Scientist: The surface this minibinder covers is a patch of loops and strands, rich in aromatic residues, on an MmcQ/YjbR family DNA-binding protein from Bacillota.

The target sequence is: MEKSMIAQRIATFKAFGETFKGAKVYFRDDWEVFYFDLQGKMFGMMSDQAGEDAIITLKNLPEKNEELREMYKDIVIPGYYANKTHWNSIKLSSPEVSDEEIKQMITISYQLVYQKLTKKQKAEVDGE

The starting binder is: MKKKKKEIEILEKIIEVLDKMLDAVEKLAEKSGGSNEKLDEILDKLFNAMIIVYKKLDRVKKQ

Here is the predicted structure of the unmutated complex.
């Protein structure tokens, strides 16, 4: 995949992450990644630079993470920079995982983090 | 080269330990229904440590 197409993916997923209630997506200088924030909790992180090593790292159920790794060998890998059980990293340079599939994975990651919020936090999110 | 290889091995071992700690804390958080603020703080600290060690590993591998 060309660098410009990878950059377009990064912009697309950053914008998509910002569409969820209560979500913020911002560059975290200390980690040097785009950080997907819900109520101070991470629901994703993504490379800011388009390149062959660009990844998006997302939370999913452990069984689903293993299924996706088997389905997309060497493209979906155990979470890099993250816990390997609960997080997968998806190589943005590969067209094998479509934009729609990655958006579904972002949505699942958001939902899993939302479910673990306190009642007060959920009320704050829901009011946005 | 031997020093670099040793440093990589140490950093990878630290990552392995942090990964196991994250597994343990996440499992405890699941049992509590995900509403335990203290476990959330511990997860955040372990995650930050994981990032720091991975970044160091990346730099050492590029040397």

Colleague: Every structure and outcome here comes from computation, not measurement. The binder's first helix makes mostly polar contacts with the target loop from Asn83 to His86. Its second helix lies against target Trp31, Tyr80 and Tyr81. Each variant is built on the best design so far, the incumbent, and judged against it.

Scientist: I only have budget for variants that improve binding. Does Phe47 to Ile qualify?

Colleague: It doesn't; predicted binding goes down. From the second helix, Phe47 reaches target Trp31, Met42, Met45, Ala82 and Trp87, while Ile keeps only Trp31. The smaller, branched side chain probably leaves this hydrophobic pocket underfilled.

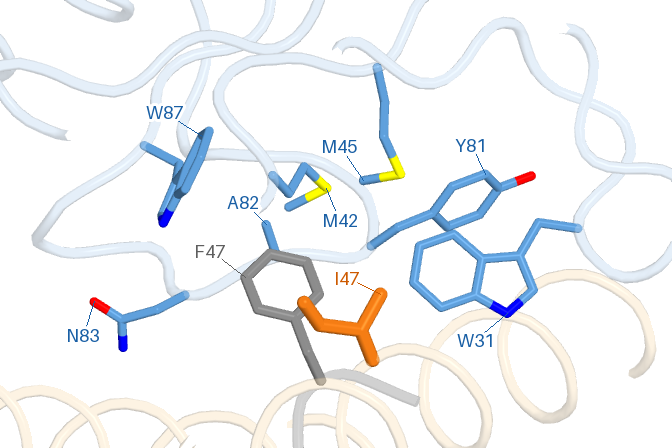
Phe47 to Ile, with the old side chain gray, the new one orange, and target residues including Trp31, Met42 and Trp87 blue. Only one of the repeated predictions is pictured each time, with dashes for its possible hydrogen bonds; the description keeps to bonds found in a majority of the models.

Scientist: I'm thinking about Asp19 to Ala, Asp23 to Glu, Glu30 to Met and Phe47 to Ala together. Worth it?

Colleague: Probably not; binding is predicted to fall steeply, and the binder cannot be reliably placed. The alanines remove the pocket-filling ring and the carboxylate that hydrogen bonds to target Asn83 and Lys84. Either could matter, but no edit is isolated.

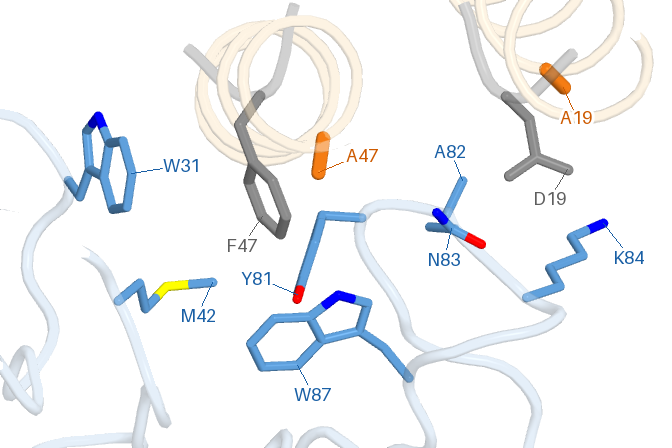
Phe47 to Ala and Asp19 to Ala, with target Trp31, Asn83, Lys84 and Trp87.

Scientist: Would it be true or false to say that Asp23 to Leu binds more poorly than the incumbent?

Colleague: True, by prediction. Asp23, on the first helix, hydrogen bonds to target Asn83 and Thr85, whereas Leu merely rests against Asn83. Other contacts shift too, but this loop seems to prefer a polar partner here.

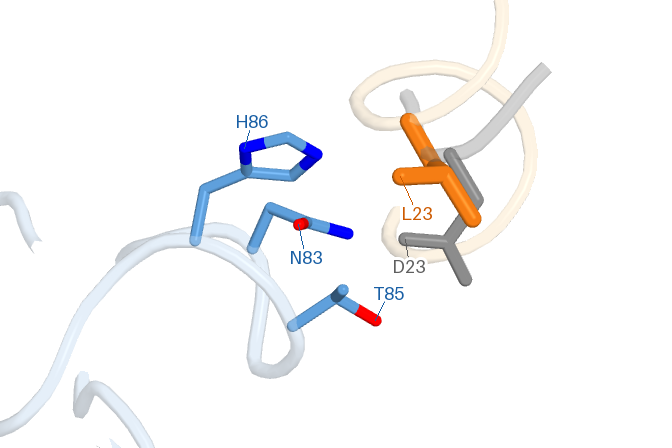
Asp23 to Leu, with target Asn83, Thr85 and His86.

Scientist: Summarise the consequence of combining Leu22 to Ile, Asp23 to Glu, Glu30 to Asp and Met50 to Arg.

Colleague: Greatly reduced binding is predicted, with no trustworthy structure to inspect. Arg brings charge to where Met50 touches target Ala82, and Glu lengthens the side chain that bonds to target Asn83 and Thr85. Both are plausible costs, though the edits cannot be separated.

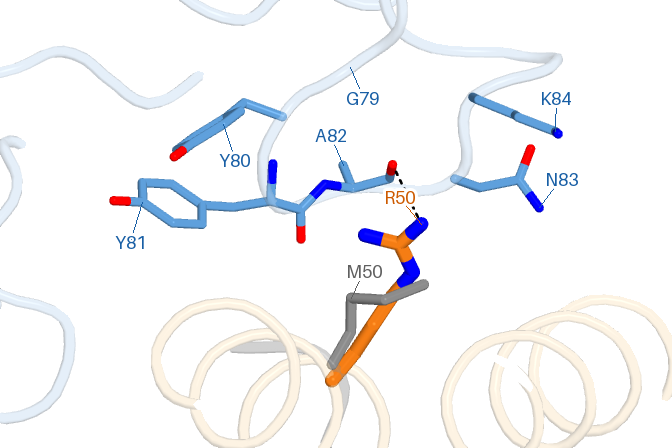
Met50 to Arg, with the target loop from Gly79 to Lys84.

Scientist: Does the binder bind better with Tyr54 to Met?

Colleague: No, it is predicted to bind worse. Met preserves this second-helix position's packing against target Tyr80 and Tyr81 but loses the hydrogen bond to Lys84. Binder Asp23 also trades its bonds to target Asn83 and Thr85 for His86, so the cost may extend beyond the missing ring.

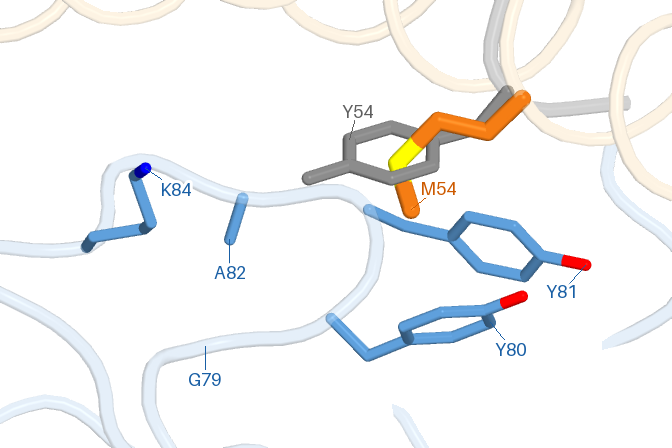
Tyr54 to Met, with target Tyr80, Tyr81 and Lys84.

Scientist: Does Ile51 to Val qualify for my budget?

Colleague: It qualifies; predicted binding goes up, making this the incumbent. Val, on the second helix, still meets target Trp31 and Tyr81 but no longer reaches Met45. A smaller side chain may sit more comfortably, though the contacts alone don't explain the gain.

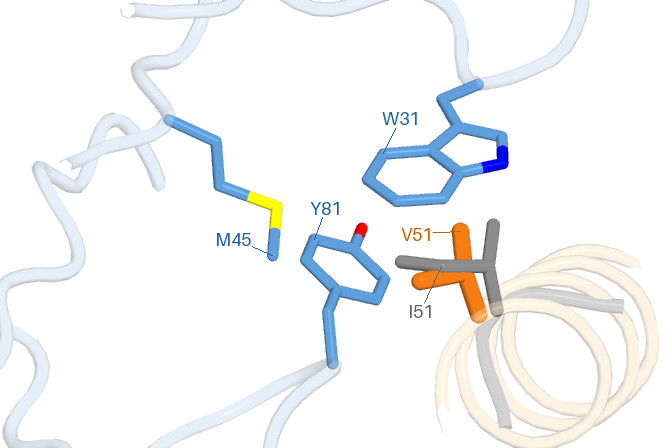
Ile51 to Val, with target Trp31, Met45 and Tyr81.

Scientist: Is it worth combining Asp19 to Asn, Phe47 to Trp, Val51 to Leu and Tyr54 to His?

Colleague: Probably not; a large loss is predicted, and the arrangement of the complex becomes uncertain. Trp and Leu both add bulk beside target Trp31, while Asn and His alter partners of target Lys84. Crowding is possible, but no single edit can be blamed.

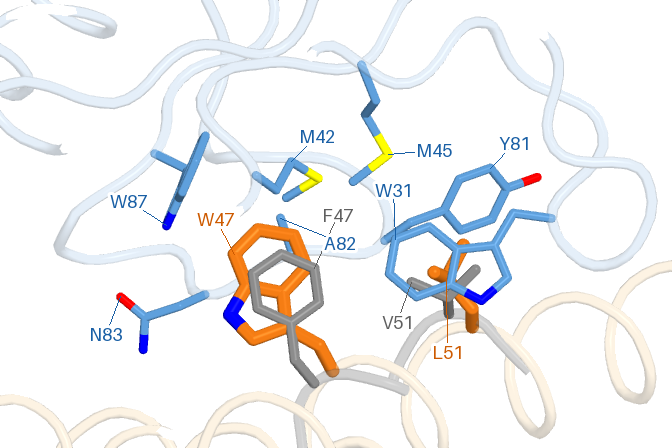
Phe47 to Trp and Val51 to Leu, with target Trp31, Met45, Tyr81 and Trp87.

Scientist: What is your opinion of Leu22 to Lys: poorer than the incumbent, or not?

Colleague: Far poorer, as modelled. Both side chains reach from the first helix to target Asn83, so the contacts offer no explanation. Perhaps a charge is costly in this partly covered spot.

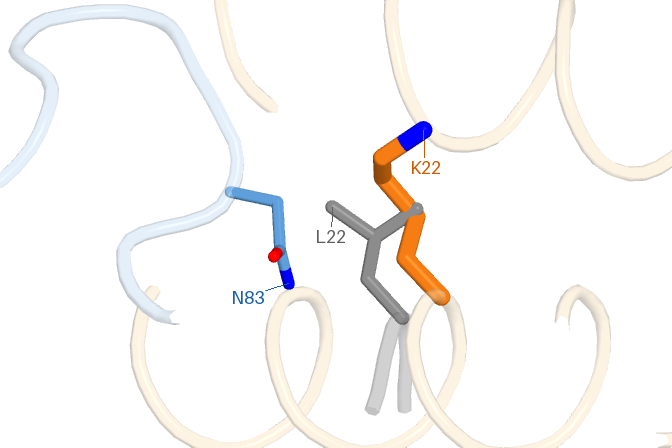
Leu22 to Lys, with target Asn83.

Scientist: Sum up Arg59 to Leu in the binder.

Colleague: Unaltered binding is expected, so Arg stays. Neither side chain keeps a stable contact with the target, which probably makes this second-helix position tolerant.

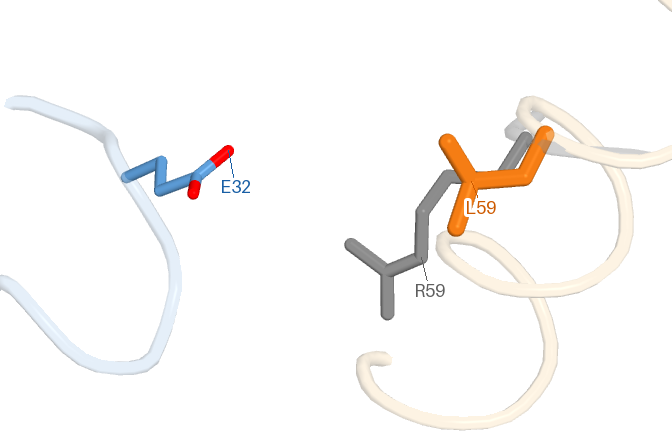
Arg59 to Leu, with target Glu32.

Scientist: Is binding better with Tyr54 to Val?

Colleague: No, the prediction is much worse. Val still touches target Tyr80 and Tyr81 but cannot hydrogen bond to Lys84, and binder Lys55 loses its packing against target Tyr81. Taken with the Met variant, this suggests that Tyr's size and shape matter, and that short, branched Val imitates them least well.

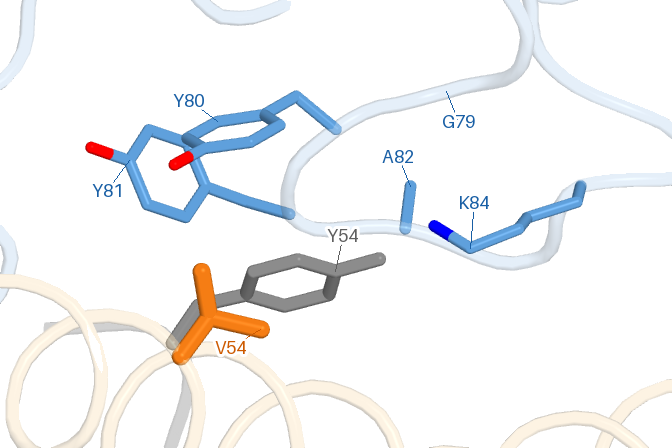
Tyr54 to Val, with target Tyr80, Tyr81 and Lys84.

Scientist: Does Glu26 to Tyr earn a place in the budget?

Colleague: It does; computed binding rises, and Tyr26 joins Val51 in the incumbent. Glu26, on the first helix, only grazes target His86. Tyr lies against target Asn83 and His86 and hydrogen bonds to Trp87, apparently suiting this site with a broad ring and a polar tip. Binder Ser35 also picks up target Thr118.

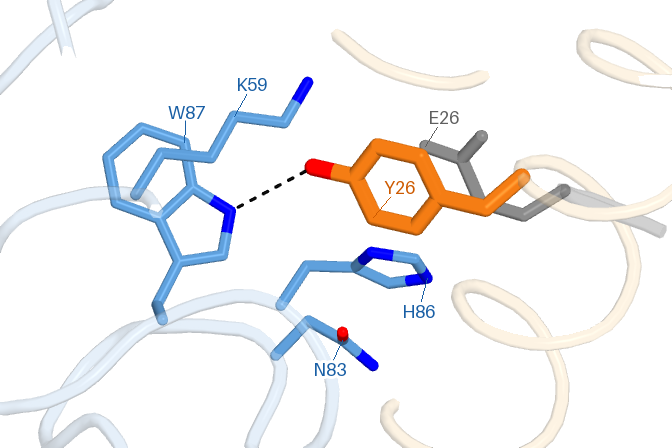
Glu26 to Tyr, with target Lys59, Asn83, His86 and Trp87.

Scientist: I'm considering Asn48 to His. Worth it?

Colleague: Not for binding; little change is expected, and the incumbent stands. His keeps this second-helix position's hydrogen bond to target Trp31 and adds packing against it, without evident benefit.

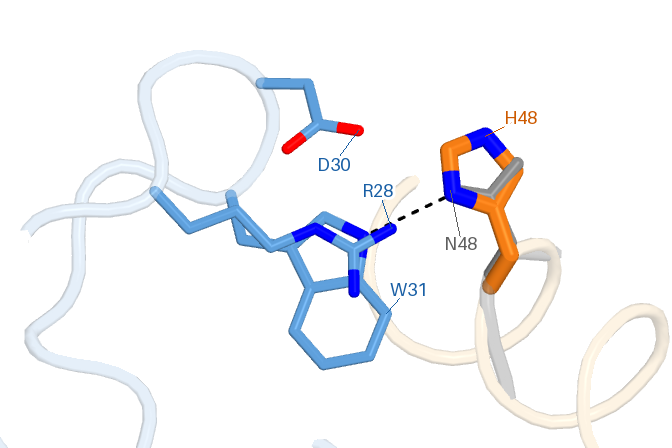
Asn48 to His, with target Arg28, Asp30 and Trp31.

Scientist: Does Leu22 to Ile bind more poorly than the incumbent, or not?

Colleague: No, predicted binding is comparable, and Leu stays. Both touch target Asn83, which, given the Lys result, suggests a preference for a nonpolar side chain. Binder Tyr54 loses its hydrogen bond to target Lys84 here, so that bond alone probably doesn't explain Tyr54's value.

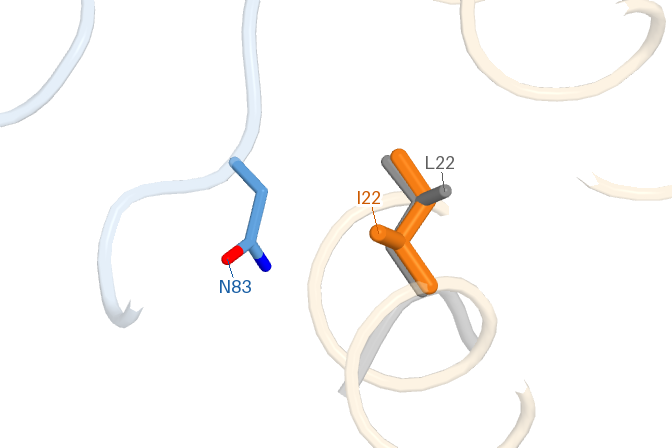
Leu22 to Ile, with target Asn83.

Scientist: Summarise the effect of Tyr26 to Thr.

Colleague: Reduced binding, by prediction. Thr retains target His86 but loses Asn83 and the hydrogen bond to Trp87, while binder Ser35 leaves target Thr118. Thr has a hydroxyl but presumably lacks the reach.

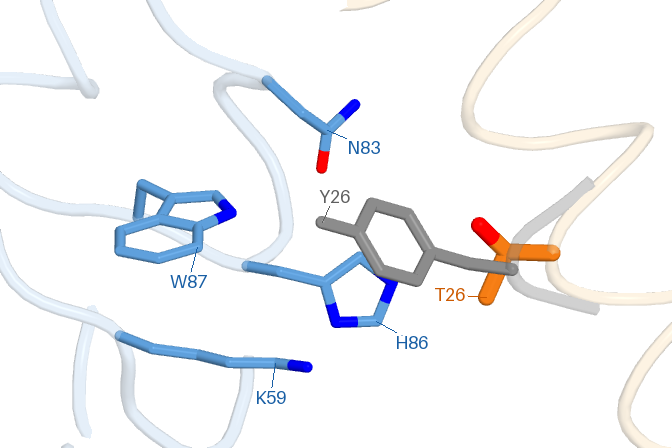
Tyr26 to Thr, with target Asn83, His86 and Trp87.

Scientist: Does the binder do better with Tyr26 to Phe?

Colleague: No, modelled binding is worse. The ring still lies against target Asn83 and His86, and only the hydrogen bond to Trp87 disappears. Since Phe is Tyr without its hydroxyl, this points to a contribution from that bond.

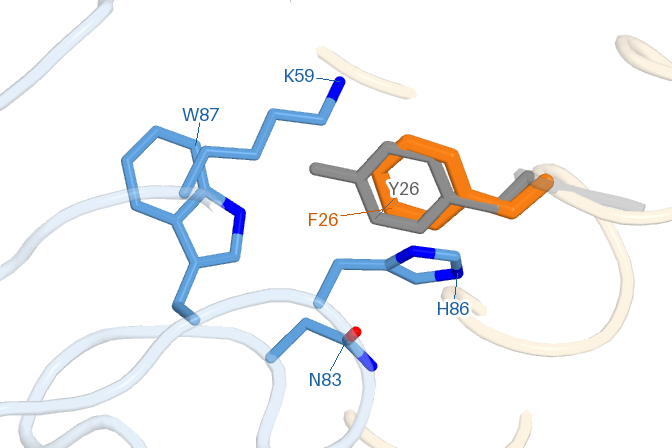
Tyr26 to Phe, with target Asn83, His86 and Trp87.

Scientist: On the same budget, does Lys55 to Trp qualify?

Colleague: It doesn't; predicted binding drops sharply. Lys55, on the second helix, runs along target Trp31 and Tyr81 and hydrogen bonds to the Trp31 backbone. The replacement only brushes those residues and target Glu32. A rigid ring apparently cannot follow the path of a flexible chain ending in an amine.

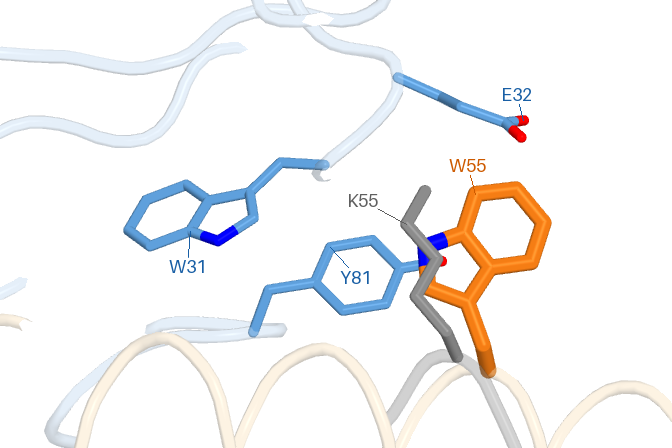
Lys55 to Trp, with target Trp31, Glu32 and Tyr81.

Scientist: Would Tyr26 to Ser be worthwhile?

Colleague: Probably not; binding is predicted to fall. Ser scarcely reaches target His86 and loses Asn83 and Trp87, and binder Ser35 again leaves target Thr118. Together, Ser, Thr and Phe suggest this position benefits from both ring and hydroxyl.

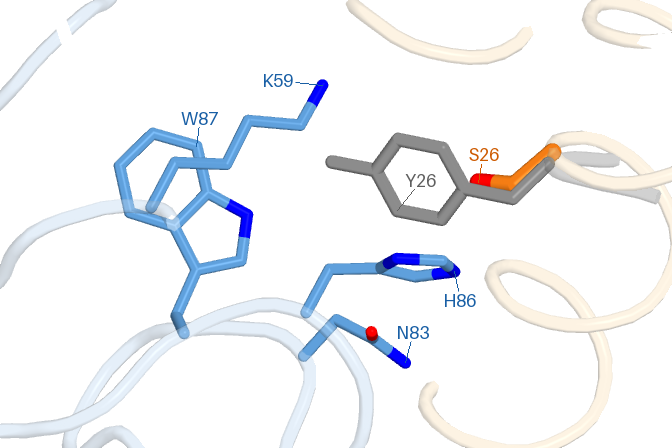
Tyr26 to Ser, with target Asn83, His86 and Trp87.

Scientist: Take Lys5 to Glu, Asn48 to His, Met50 to Ile and Lys61 to Arg together. Poorer than the incumbent, or not?

Colleague: No, stronger binding is predicted, and all four enter the incumbent. Near the second helix's end, Arg61 hydrogen bonds to target Tyr80, where Lys had no lasting contact. His48 adds packing against target Trp31, Ile50 keeps target Ala82 but gives up Tyr81, and position 5 has no stable contact either way. Binder Val51 and Asp58 gain packing against target Tyr81. His48 alone is neutral in the predictions, and no single edit can be credited.

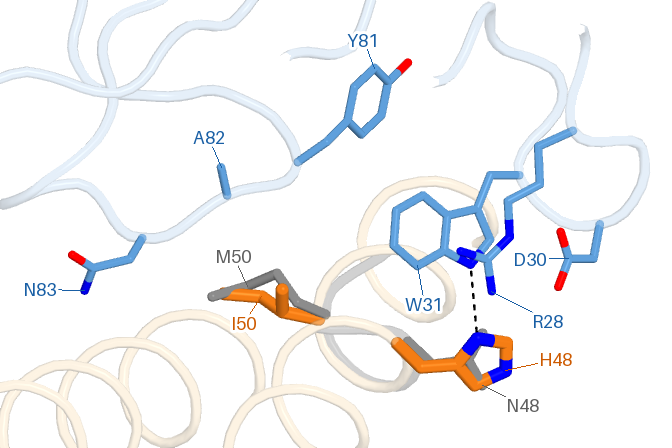
Asn48 to His and Met50 to Ile, with target Trp31, Tyr81 and Ala82.

Scientist: Sum up Glu30 to Asp in the binder.

Colleague: Essentially unaltered binding is expected, so Glu stays. On the first helix, Glu30 just skims target His86, while Asp forms a salt bridge with target Lys116. Binder Ser35 regains target Thr118, and binder Asp58 loses its packing against target Tyr81. These changes may cancel, or the bridge may add little.

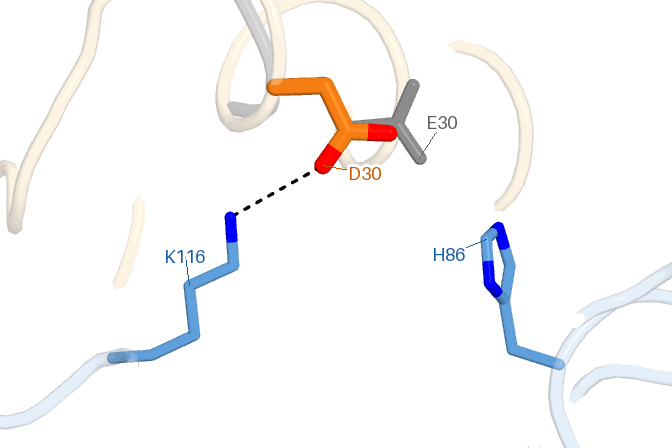
Glu30 to Asp, with target His86 and Lys116.

Scientist: Which design is best overall?

Colleague: The one carrying Lys5 to Glu, Glu26 to Tyr, Asn48 to His, Met50 to Ile, Ile51 to Val and Lys61 to Arg. It is predicted to bind far better than the starting design, with a confidently modelled interface.

Its sequence is: MKKKEKEIEILEKIIEVLDKMLDAVYKLAEKSGGSNEKLDEILDKLFHAIVIVYKKLDRVRKQ

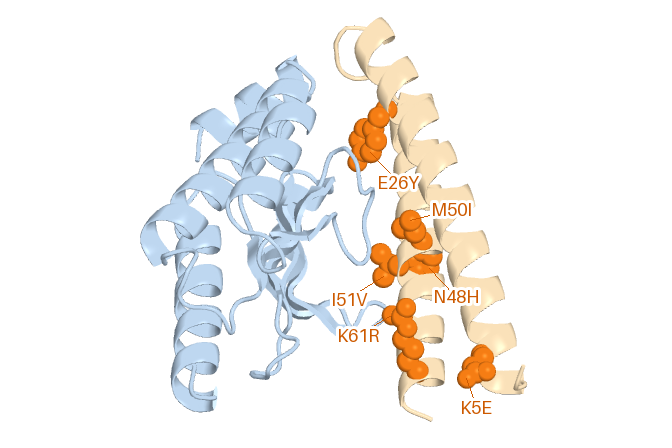
The final complex, with the target pale blue, the binder pale orange, and side chains that differ from the start as orange spheres.

Scientist: So what does this target want from a binder?

Colleague: On the second helix, the predictions favor Phe47 in the target's hydrophobic pocket, compact Val51 and flexible Lys55 against target Trp31 and Tyr81, and aromatic Tyr54 against target Tyr80 and Tyr81. His48, Ile50 and Arg61 are favored only as a group with Glu5. Binder Asp40 pairs with target Lys41, and binder Asp58 bonds to both of those target tyrosines, though neither is tested by an edit.

On the first helix, they favor polar Asp23 facing target Asn83 and Thr85, nonpolar Leu or Ile at 22, and Tyr26, whose hydroxyl reaches target Trp87. Binder Asp19 also bonds to that loop, but its contribution is never isolated.

They argue against shrinking binder positions 47 or 54, putting Lys at 22, Leu at 23 or Trp at 55, and stripping Tyr26 of its ring or hydroxyl.